Nanobody variants against a DUF190 domain-containing protein

The binder, a nanobody, covers a mostly helical surface of the target, a DUF190 domain-containing protein from Gammaproteobacteria. All structures and binding outcomes described here are computed by a structure prediction model; none is measured.

Target sequence: MKRETVSVVRIYLRESEHLLHRIEKLLREEGKVAGLTVLRAVEGFTGQGEKHSAFLLDLSLDLPLVIEFFDSPERVEQLLALLTAHFDLPHIITWSADRVSA
Starting nanobody sequence: QVQLQESGGGLVQAGGSLRLSCAASGSTISTYAVGWYRQAPGKQRELVAVIYKDMTSYADSVKGRFTISRDNAKNTVYLQMDSLRPEDTAVYYCNANNFLDPSLNYWGQGTQVTVSS

In silico complex, binder last:
Amino acid sequence: MKRETVSVVRIYLRESEHLLHRIEKLLREEGKVAGLTVLRAVEGFTGQGEKHSAFLLDLSLDLPLVIEFFDSPERVEQLLALLTAHFDLPHIITWSADRVSA
Amino acid sequence: QVQLQESGGGLVQAGGSLRLSCAASGSTISTYAVGWYRQAPGKQRELVAVIYKDMTSYADSVKGRFTISRDNAKNTVYLQMDSLRPEDTAVYYCNANNFLDPSLNYWGQGTQVTVSS
């Protein structure tokens, strides 16, 4: 069993910001990060902002989204530097983790 | 296989300018993310600037003073450093990282930049 250190990133955003496809393209198609998942939340808020819920939206899907990805710490550092320079992403968290493989 | 050679370092007075070059040989690096890192004595190495395609990013400490650029015909990436400060003193390293293939990750040997007050 092998353990490799990775950095895990979560980017919290809303669907109405129209950023998902551009960020996903960078991470998936260009960066080929080791893993990427897009999570659509049913409810959430950021800071002092208005609560956003799937149950409250009929015609406008301003749902909370989380883009989660991981890769080596060096690749994550470079990708985050590029992402934050080109997108307004005020809600990013990162943590260190071990990727386990057999 | 890519080999990276930094050049352009040296001693300069505060407020001065230097241009670092990272010349690649062996293969083109036009599709790589190329980063400039620096490491001062007793400190951890830090990312200073990165270029990937038409996208660039800079550390907050150098924004407005440093400019990264690429000349694909010369297979070379530059770091123009203006308004230099003593805290910019460090060994500067070039890194070329192929986002599509993580095994293609190369480092130069570094070039010393010393800024005197």

Numbering is sequential along each chain. On the target, L26, L79, A81, L82 and A85 offer greasy patches. Around them lie the acids E30, E74 and E77, the bases K32 and R75, and the polar Q78. Each variant below is compared with the working design, the best one so far.

1. Flag on S57T: possible affinity loss, predicted to be plain in size. The working design stays as it is. Residue 57 sits in CDR2 of the binder. Neither the serine nor the threonine, which is larger by one methyl group, has a reliably modelled position against the target, so the contacts do not explain the result.

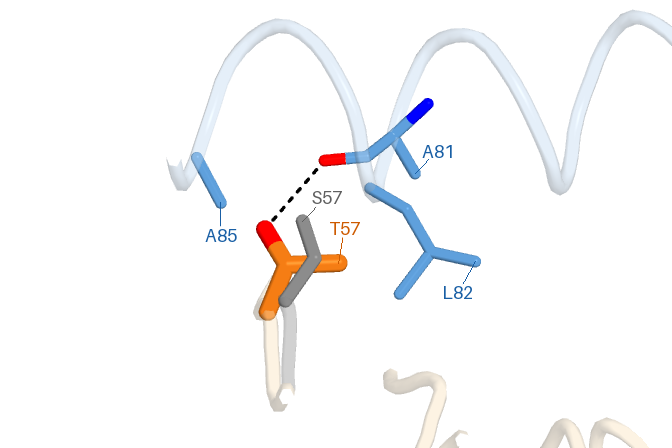
S57T in close-up, with the old side chain gray, the new one orange, and target residues A81, L82 and A85 blue. Here and below, any dashes link polar atoms that lie close in one sampled model; the discussion ignores those that don't recur across predictions.

2. The binder is altered by S57G in CDR2 and N98R in CDR3. Its grip on the target is predicted to be tightened, a plain gain, and both mutations are carried forward. Before them no pose is reliable. Now G57 lies lightly against the target's A81 and L82, and R98 rests on E29, though close to the like charge of K32. Attraction between R98 and E29 may help, but the two mutations are not separated.

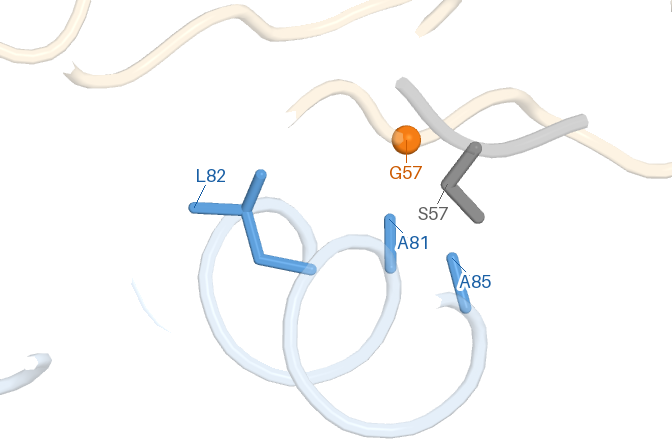
S57G beside target residues A81, L82 and A85.

3. A33T in CDR1 and V50M in CDR2 are together expected to lower affinity for the target by a large margin, and the working design is kept. A33 makes slight contact with the target's Q78, while V50 sits snugly against Q78 and L82. With both mutations no dependable pose remains. The added bulk may not fit in this close-set area, but which mutation does the harm is unknown.

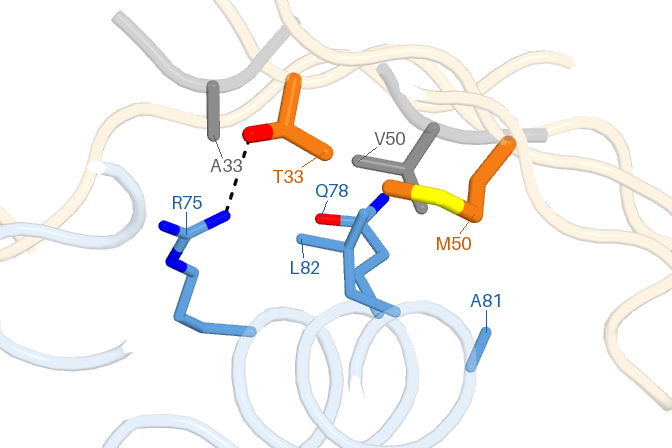
V50M and A33T near target residues R75, Q78, A81 and L82.

4. Flag on F99D: possible affinity loss, predicted to be large, so F99 remains in the working design. In CDR3, the phenylalanine nestles among the target's R75, Q78, L79 and L82. The aspartate variant has no reliable pose. A likely reason is that a small charged group cannot replace an aromatic ring beside two leucines in this binding pose.

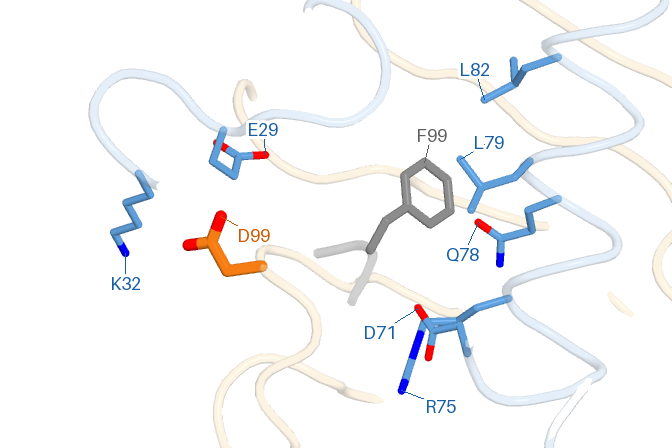
F99D, with the variant laid onto the earlier design's pose, near target residues E29, K32, D71, R75, Q78, L79 and L82.

5. The binder is altered by D101Y and P102Y, neighbors in CDR3. Its grip on the target is predicted to be greatly loosened, and neither mutation is kept. D101 only grazes the target's D71 and R75, and P102 only grazes R75 and R99. With two tyrosines the reliable pose is gone. Two large rings may crowd the loop where small contacts sufficed, though their separate effects are untested.

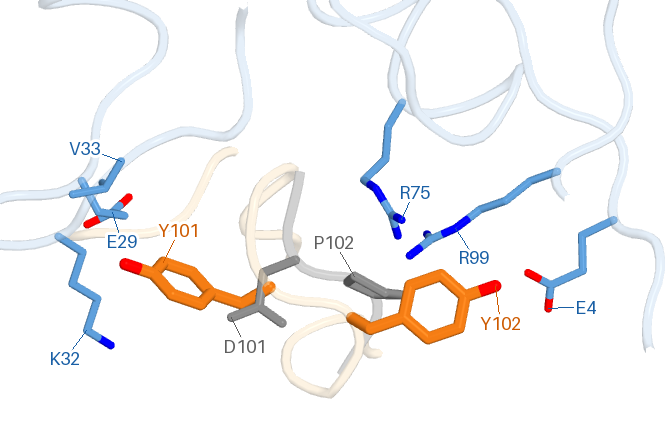
D101Y and P102Y, with the variant laid onto the earlier design's pose, near target residues E4, E29, K32, V33, R75 and R99.

6. Y52L in CDR2 and L100S in CDR3 are together expected to raise affinity for the target, a plain gain, and both enter the working design. Y52 lies on the target's L26 and hydrogen-bonds to E29; L52 instead lies on E30 and L82. L100 is buried against A34, G35, F69 and D71, with a backbone hydrogen bond to D71, whereas S100 has only light contact with K32 and R75. The whole pose shifts: K53 gains a salt bridge with E30 and F99 reaches G31, while Y37 loses its contacts with E74 and its packing against Q78. The new K53–E30 charge pair may repay some of what is lost, but the credit cannot be divided between the mutations.

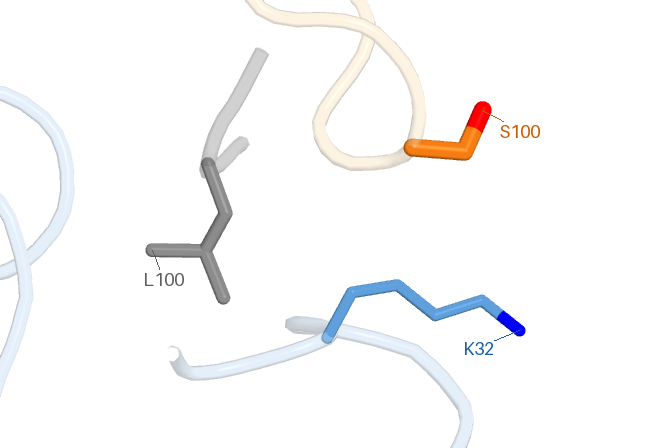
L100S near target residue K32, with the old binder laid onto the new pose.

7. Flag on F99D, now made in the shifted pose: possible affinity gain, predicted to be large. The mutation is carried forward. F99 covers the target's G31, K32, R75, Q78 and L79. D99 covers only K32 but retains the backbone hydrogen bond to R75. Nearby in CDR3, N95 gains a hydrogen bond to Q78, and N97 gains both a hydrogen bond to R75 and packing against it. The smaller side chain probably leaves room for these polar contacts.

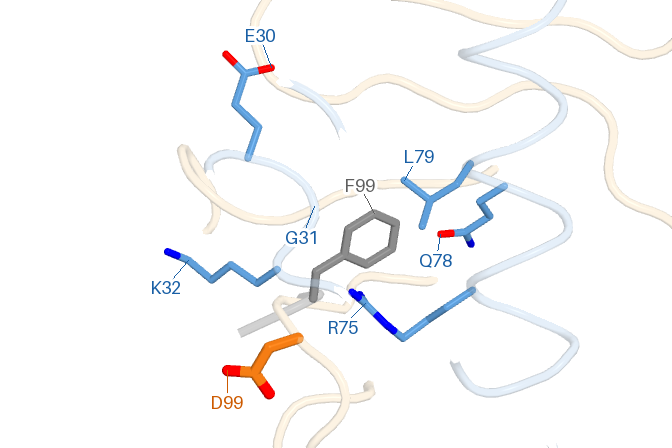
F99D near target residues E30, G31, K32, R75, Q78 and L79.

8. The binder is altered by V50L and T56P, both in CDR2. Its grip on the target is predicted to be greatly loosened, and the working design stands. L50 lies against the target's Q78 and L82 just as V50 does, and residue 56 retains its backbone hydrogen bond to H86. The one listed loss is N97's packing against R75. These contacts do not account for so large a drop, nor do they show which mutation matters.

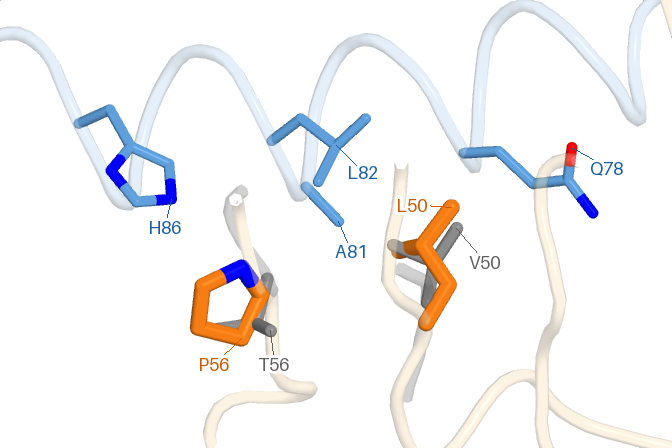
V50L and T56P near target residues Q78, A81, L82 and H86.

9. R98S in the binder's CDR3 is expected to lower affinity for the target by a large margin, so the arginine stays. R98 makes only faint contact with the target's G31, K32 and R75, and S98 makes no steady contact at all. Around it, N97 loses its hydrogen bond to R75 and D99 loses both its packing against K32 and its backbone bond to R75, while P102 gains packing against R75. Arginine's length may help hold the loop in place, since its own contacts with the target are weak.

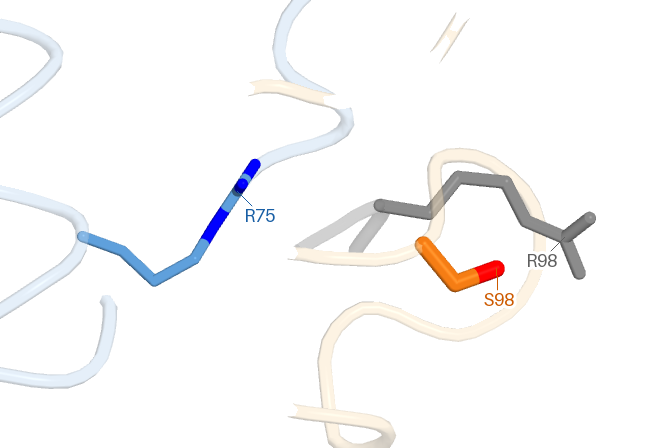
R98S near target residue R75.

10. Flag on G35L: possible affinity loss, predicted to be large, and the mutation is dropped. G35, in CDR1, merely skims the target's Q78; L35 presses against it. D99 gains a salt bridge with K32 and S100 a hydrogen bond to D71, but L47 loses its packing against Q78, N95 its hydrogen bond there, and N97 its packing against R75. The leucine's bulk probably pushes neighboring residues off Q78.

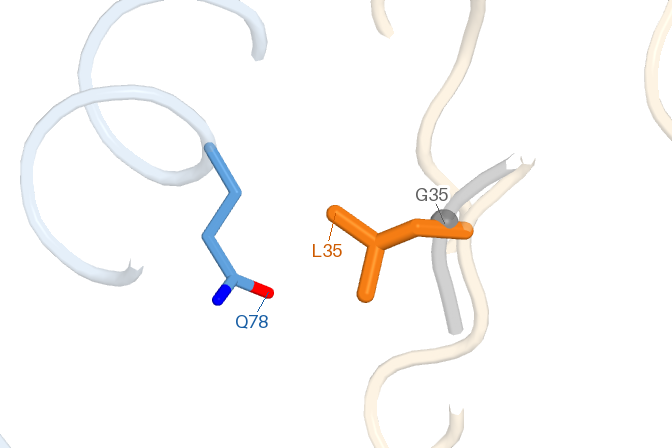
G35L near target residue Q78.

11. The binder is altered by V50T in CDR2 and D99T in CDR3. Its grip on the target is predicted to be greatly loosened, and neither mutation is kept. V50 packs against the target's Q78 and L82; T50 does too, and adds a hydrogen bond to Q78. T99 still lies on K32 but lacks D99's backbone bond to R75. Y37 and N95 both lose hydrogen bonds to Q78. The new polar group at 50 may compete for Q78, though the two mutations are not separated.

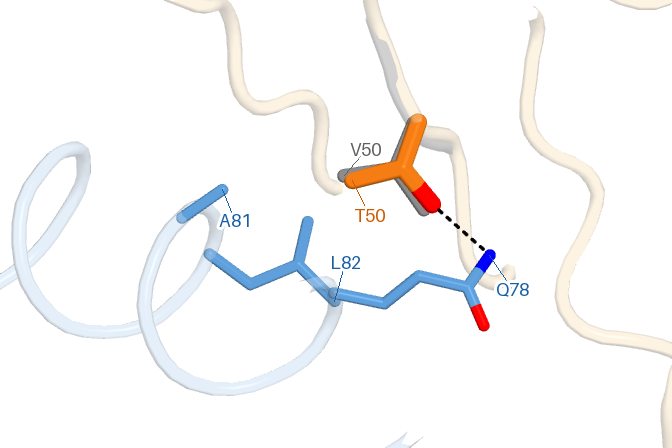
V50T near target residues Q78, A81 and L82.

12. T56F in CDR2 and N97Q in CDR3 are together expected to lower affinity for the target, a plain loss, and the working design is unchanged. Residue 56 keeps its backbone hydrogen bond to H86. N97 hydrogen-bonds to the target's R75 and Q78 and packs against R75, whereas Q97 has only loose contact with E74, R75 and Q78. Glutamine has the same amide on a longer chain, which may place it poorly; a part played by T56F cannot be excluded.

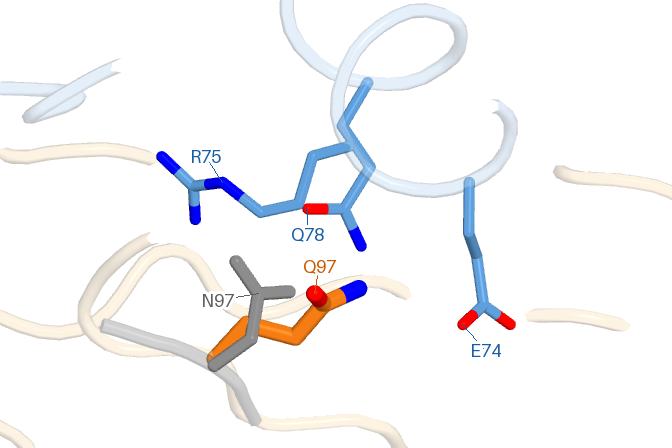
N97Q near target residues E74, R75 and Q78.

13. Flag on L52Y in CDR2 with R98N in CDR3: possible affinity loss, predicted to be large, and neither is adopted. L52 packs against the target's E30 and L82. Y52 moves to L26 and E30 and hydrogen-bonds to E30. N98 touches E30, G31, K32 and R75 about as lightly as R98 does. K53 leaves E30, yet Y37, M55 and S100 all gain contacts. By contacts alone the variant does not look so poor, and the cause stays open.

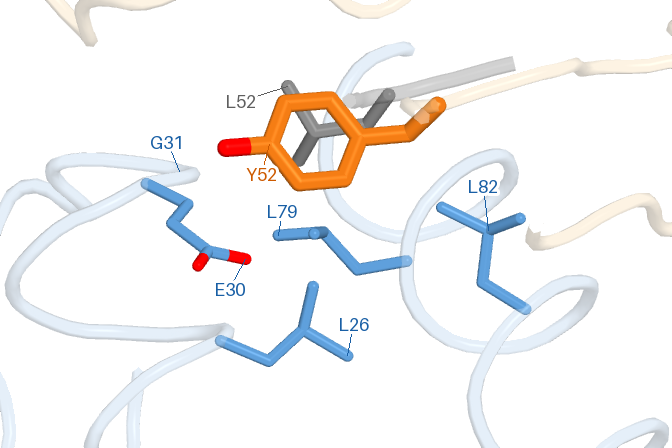
L52Y near target residues L26, E30, G31, L79 and L82.

14. The binder is altered by G35S in CDR1 and G57L in CDR2. Its grip on the target is predicted to be greatly loosened, and both glycines remain. G35 skims the target's Q78, and G57 skims A81, L82 and A85. In the variant neither position has a reliable pose. Added size where the chains pass closely is a plausible cause, but the share of each mutation is unknown.

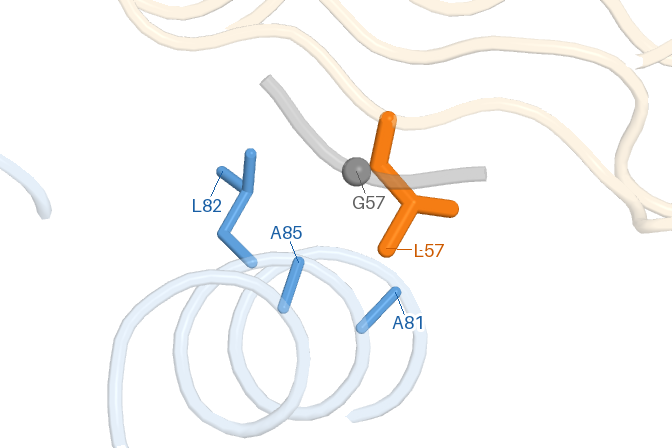
G57L near target residues A81, L82 and A85.

15. L52I in the binder's CDR2 is expected to lower affinity for the target, a plain loss, so L52 stays. Both side chains pack against the target's E30 and L82, and the only listed change is that N97 no longer packs against R75. Isoleucine is as greasy as leucine but differently branched, so shape rather than polarity may be at fault.

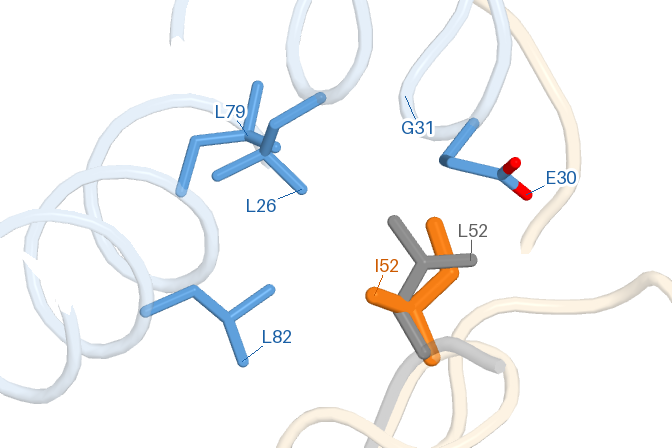
L52I near target residues L26, E30, G31, L79 and L82.

16. Flag on K53H in CDR2 with N97D in CDR3: possible affinity loss, predicted to be large, and the working design holds. H53 still lies against the target's E30. N97's hydrogen bonds to R75 and Q78 give way to faint contact from D97. D99 gains a salt bridge with K32 and S100 a hydrogen bond to D71, but D99 loses its backbone bond to R75 and S100 its packing against A34. Losing the amide at 97 may matter, though K53H clouds the reading.

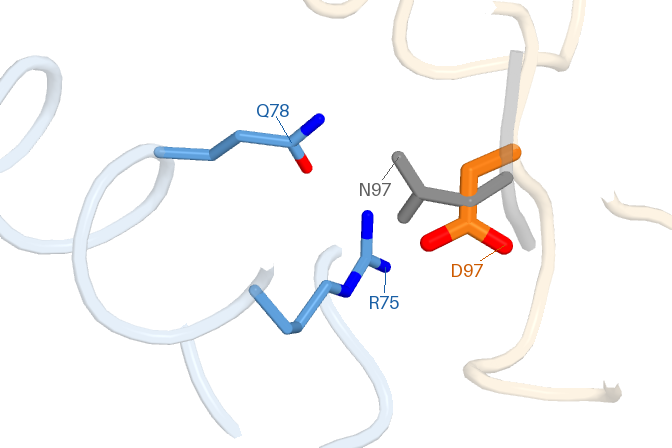
N97D near target residues R75 and Q78.

17. The binder is altered by D99N in CDR3. Its grip on the target is predicted to be kept about as it was, and the working design retains D99. Both side chains lie on the target's K32, and both residues make the backbone hydrogen bond to R75. The negative charge therefore seems to add little here.

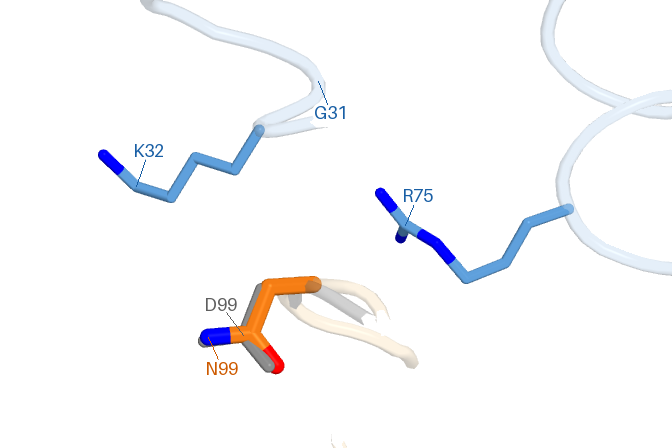
D99N near target residues G31, K32 and R75.

The best design overall is the one formed in variant 7. It carries S57G, N98R, Y52L, L100S and F99D, and is predicted to bind far better than the start.

Final nanobody sequence: QVQLQESGGGLVQAGGSLRLSCAASGSTISTYAVGWYRQAPGKQRELVAVILKDMTGYADSVKGRFTISRDNAKNTVYLQMDSLRPEDTAVYYCNANRDSDPSLNYWGQGTQVTVSS

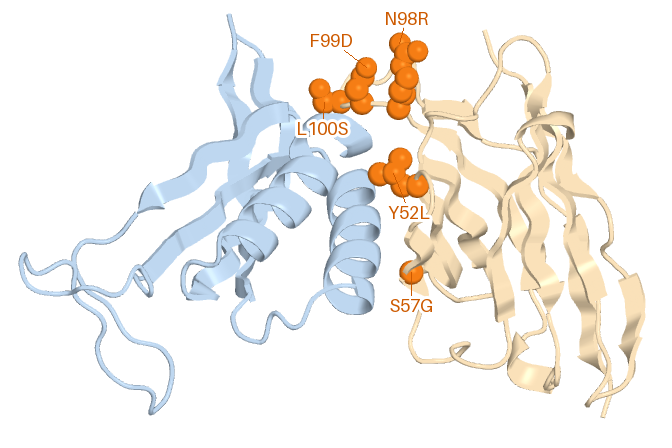
The whole final complex, with the target pale blue, the binder pale orange, and the side chains that differ from the start shown as orange spheres.

What this target wants from a binder, as far as the predictions favor anything, is a compact greasy patch beside well-placed polar groups. In CDR2, V50 and L52 cover the target's L82, with V50 also on Q78 and L52 on E30. Leucine is favored over isoleucine at 52; tyrosine also fares worse there, but only when tested with R98N. Methionine, leucine and threonine at 50 all accompany losses, each alongside another mutation. M55 adds greasy contact with L26 and H86, and K53 lies against the acidic E30.

In CDR3, N95 and N97 serve Q78 and R75 through hydrogen bonds. Asparagine looks best at 97, though glutamine and aspartate were tried only in pairs. Position 99 suits a small polar residue, aspartate or asparagine, in the final pose; in the earlier pose phenylalanine was favored, so the lesson depends on the pose. R98 is worth keeping over serine despite its weak contacts. In the framework, R45 pairs with the acidic E74, and L47 packs against E77 and Q78.

The predictions advise against bulk at G35, where leucine alone is costly, and probably at G57. They also caution against paired tyrosines at 101 and 102, and against judging a mutation by its contact with Q78 alone, since new contacts there can come at the expense of others.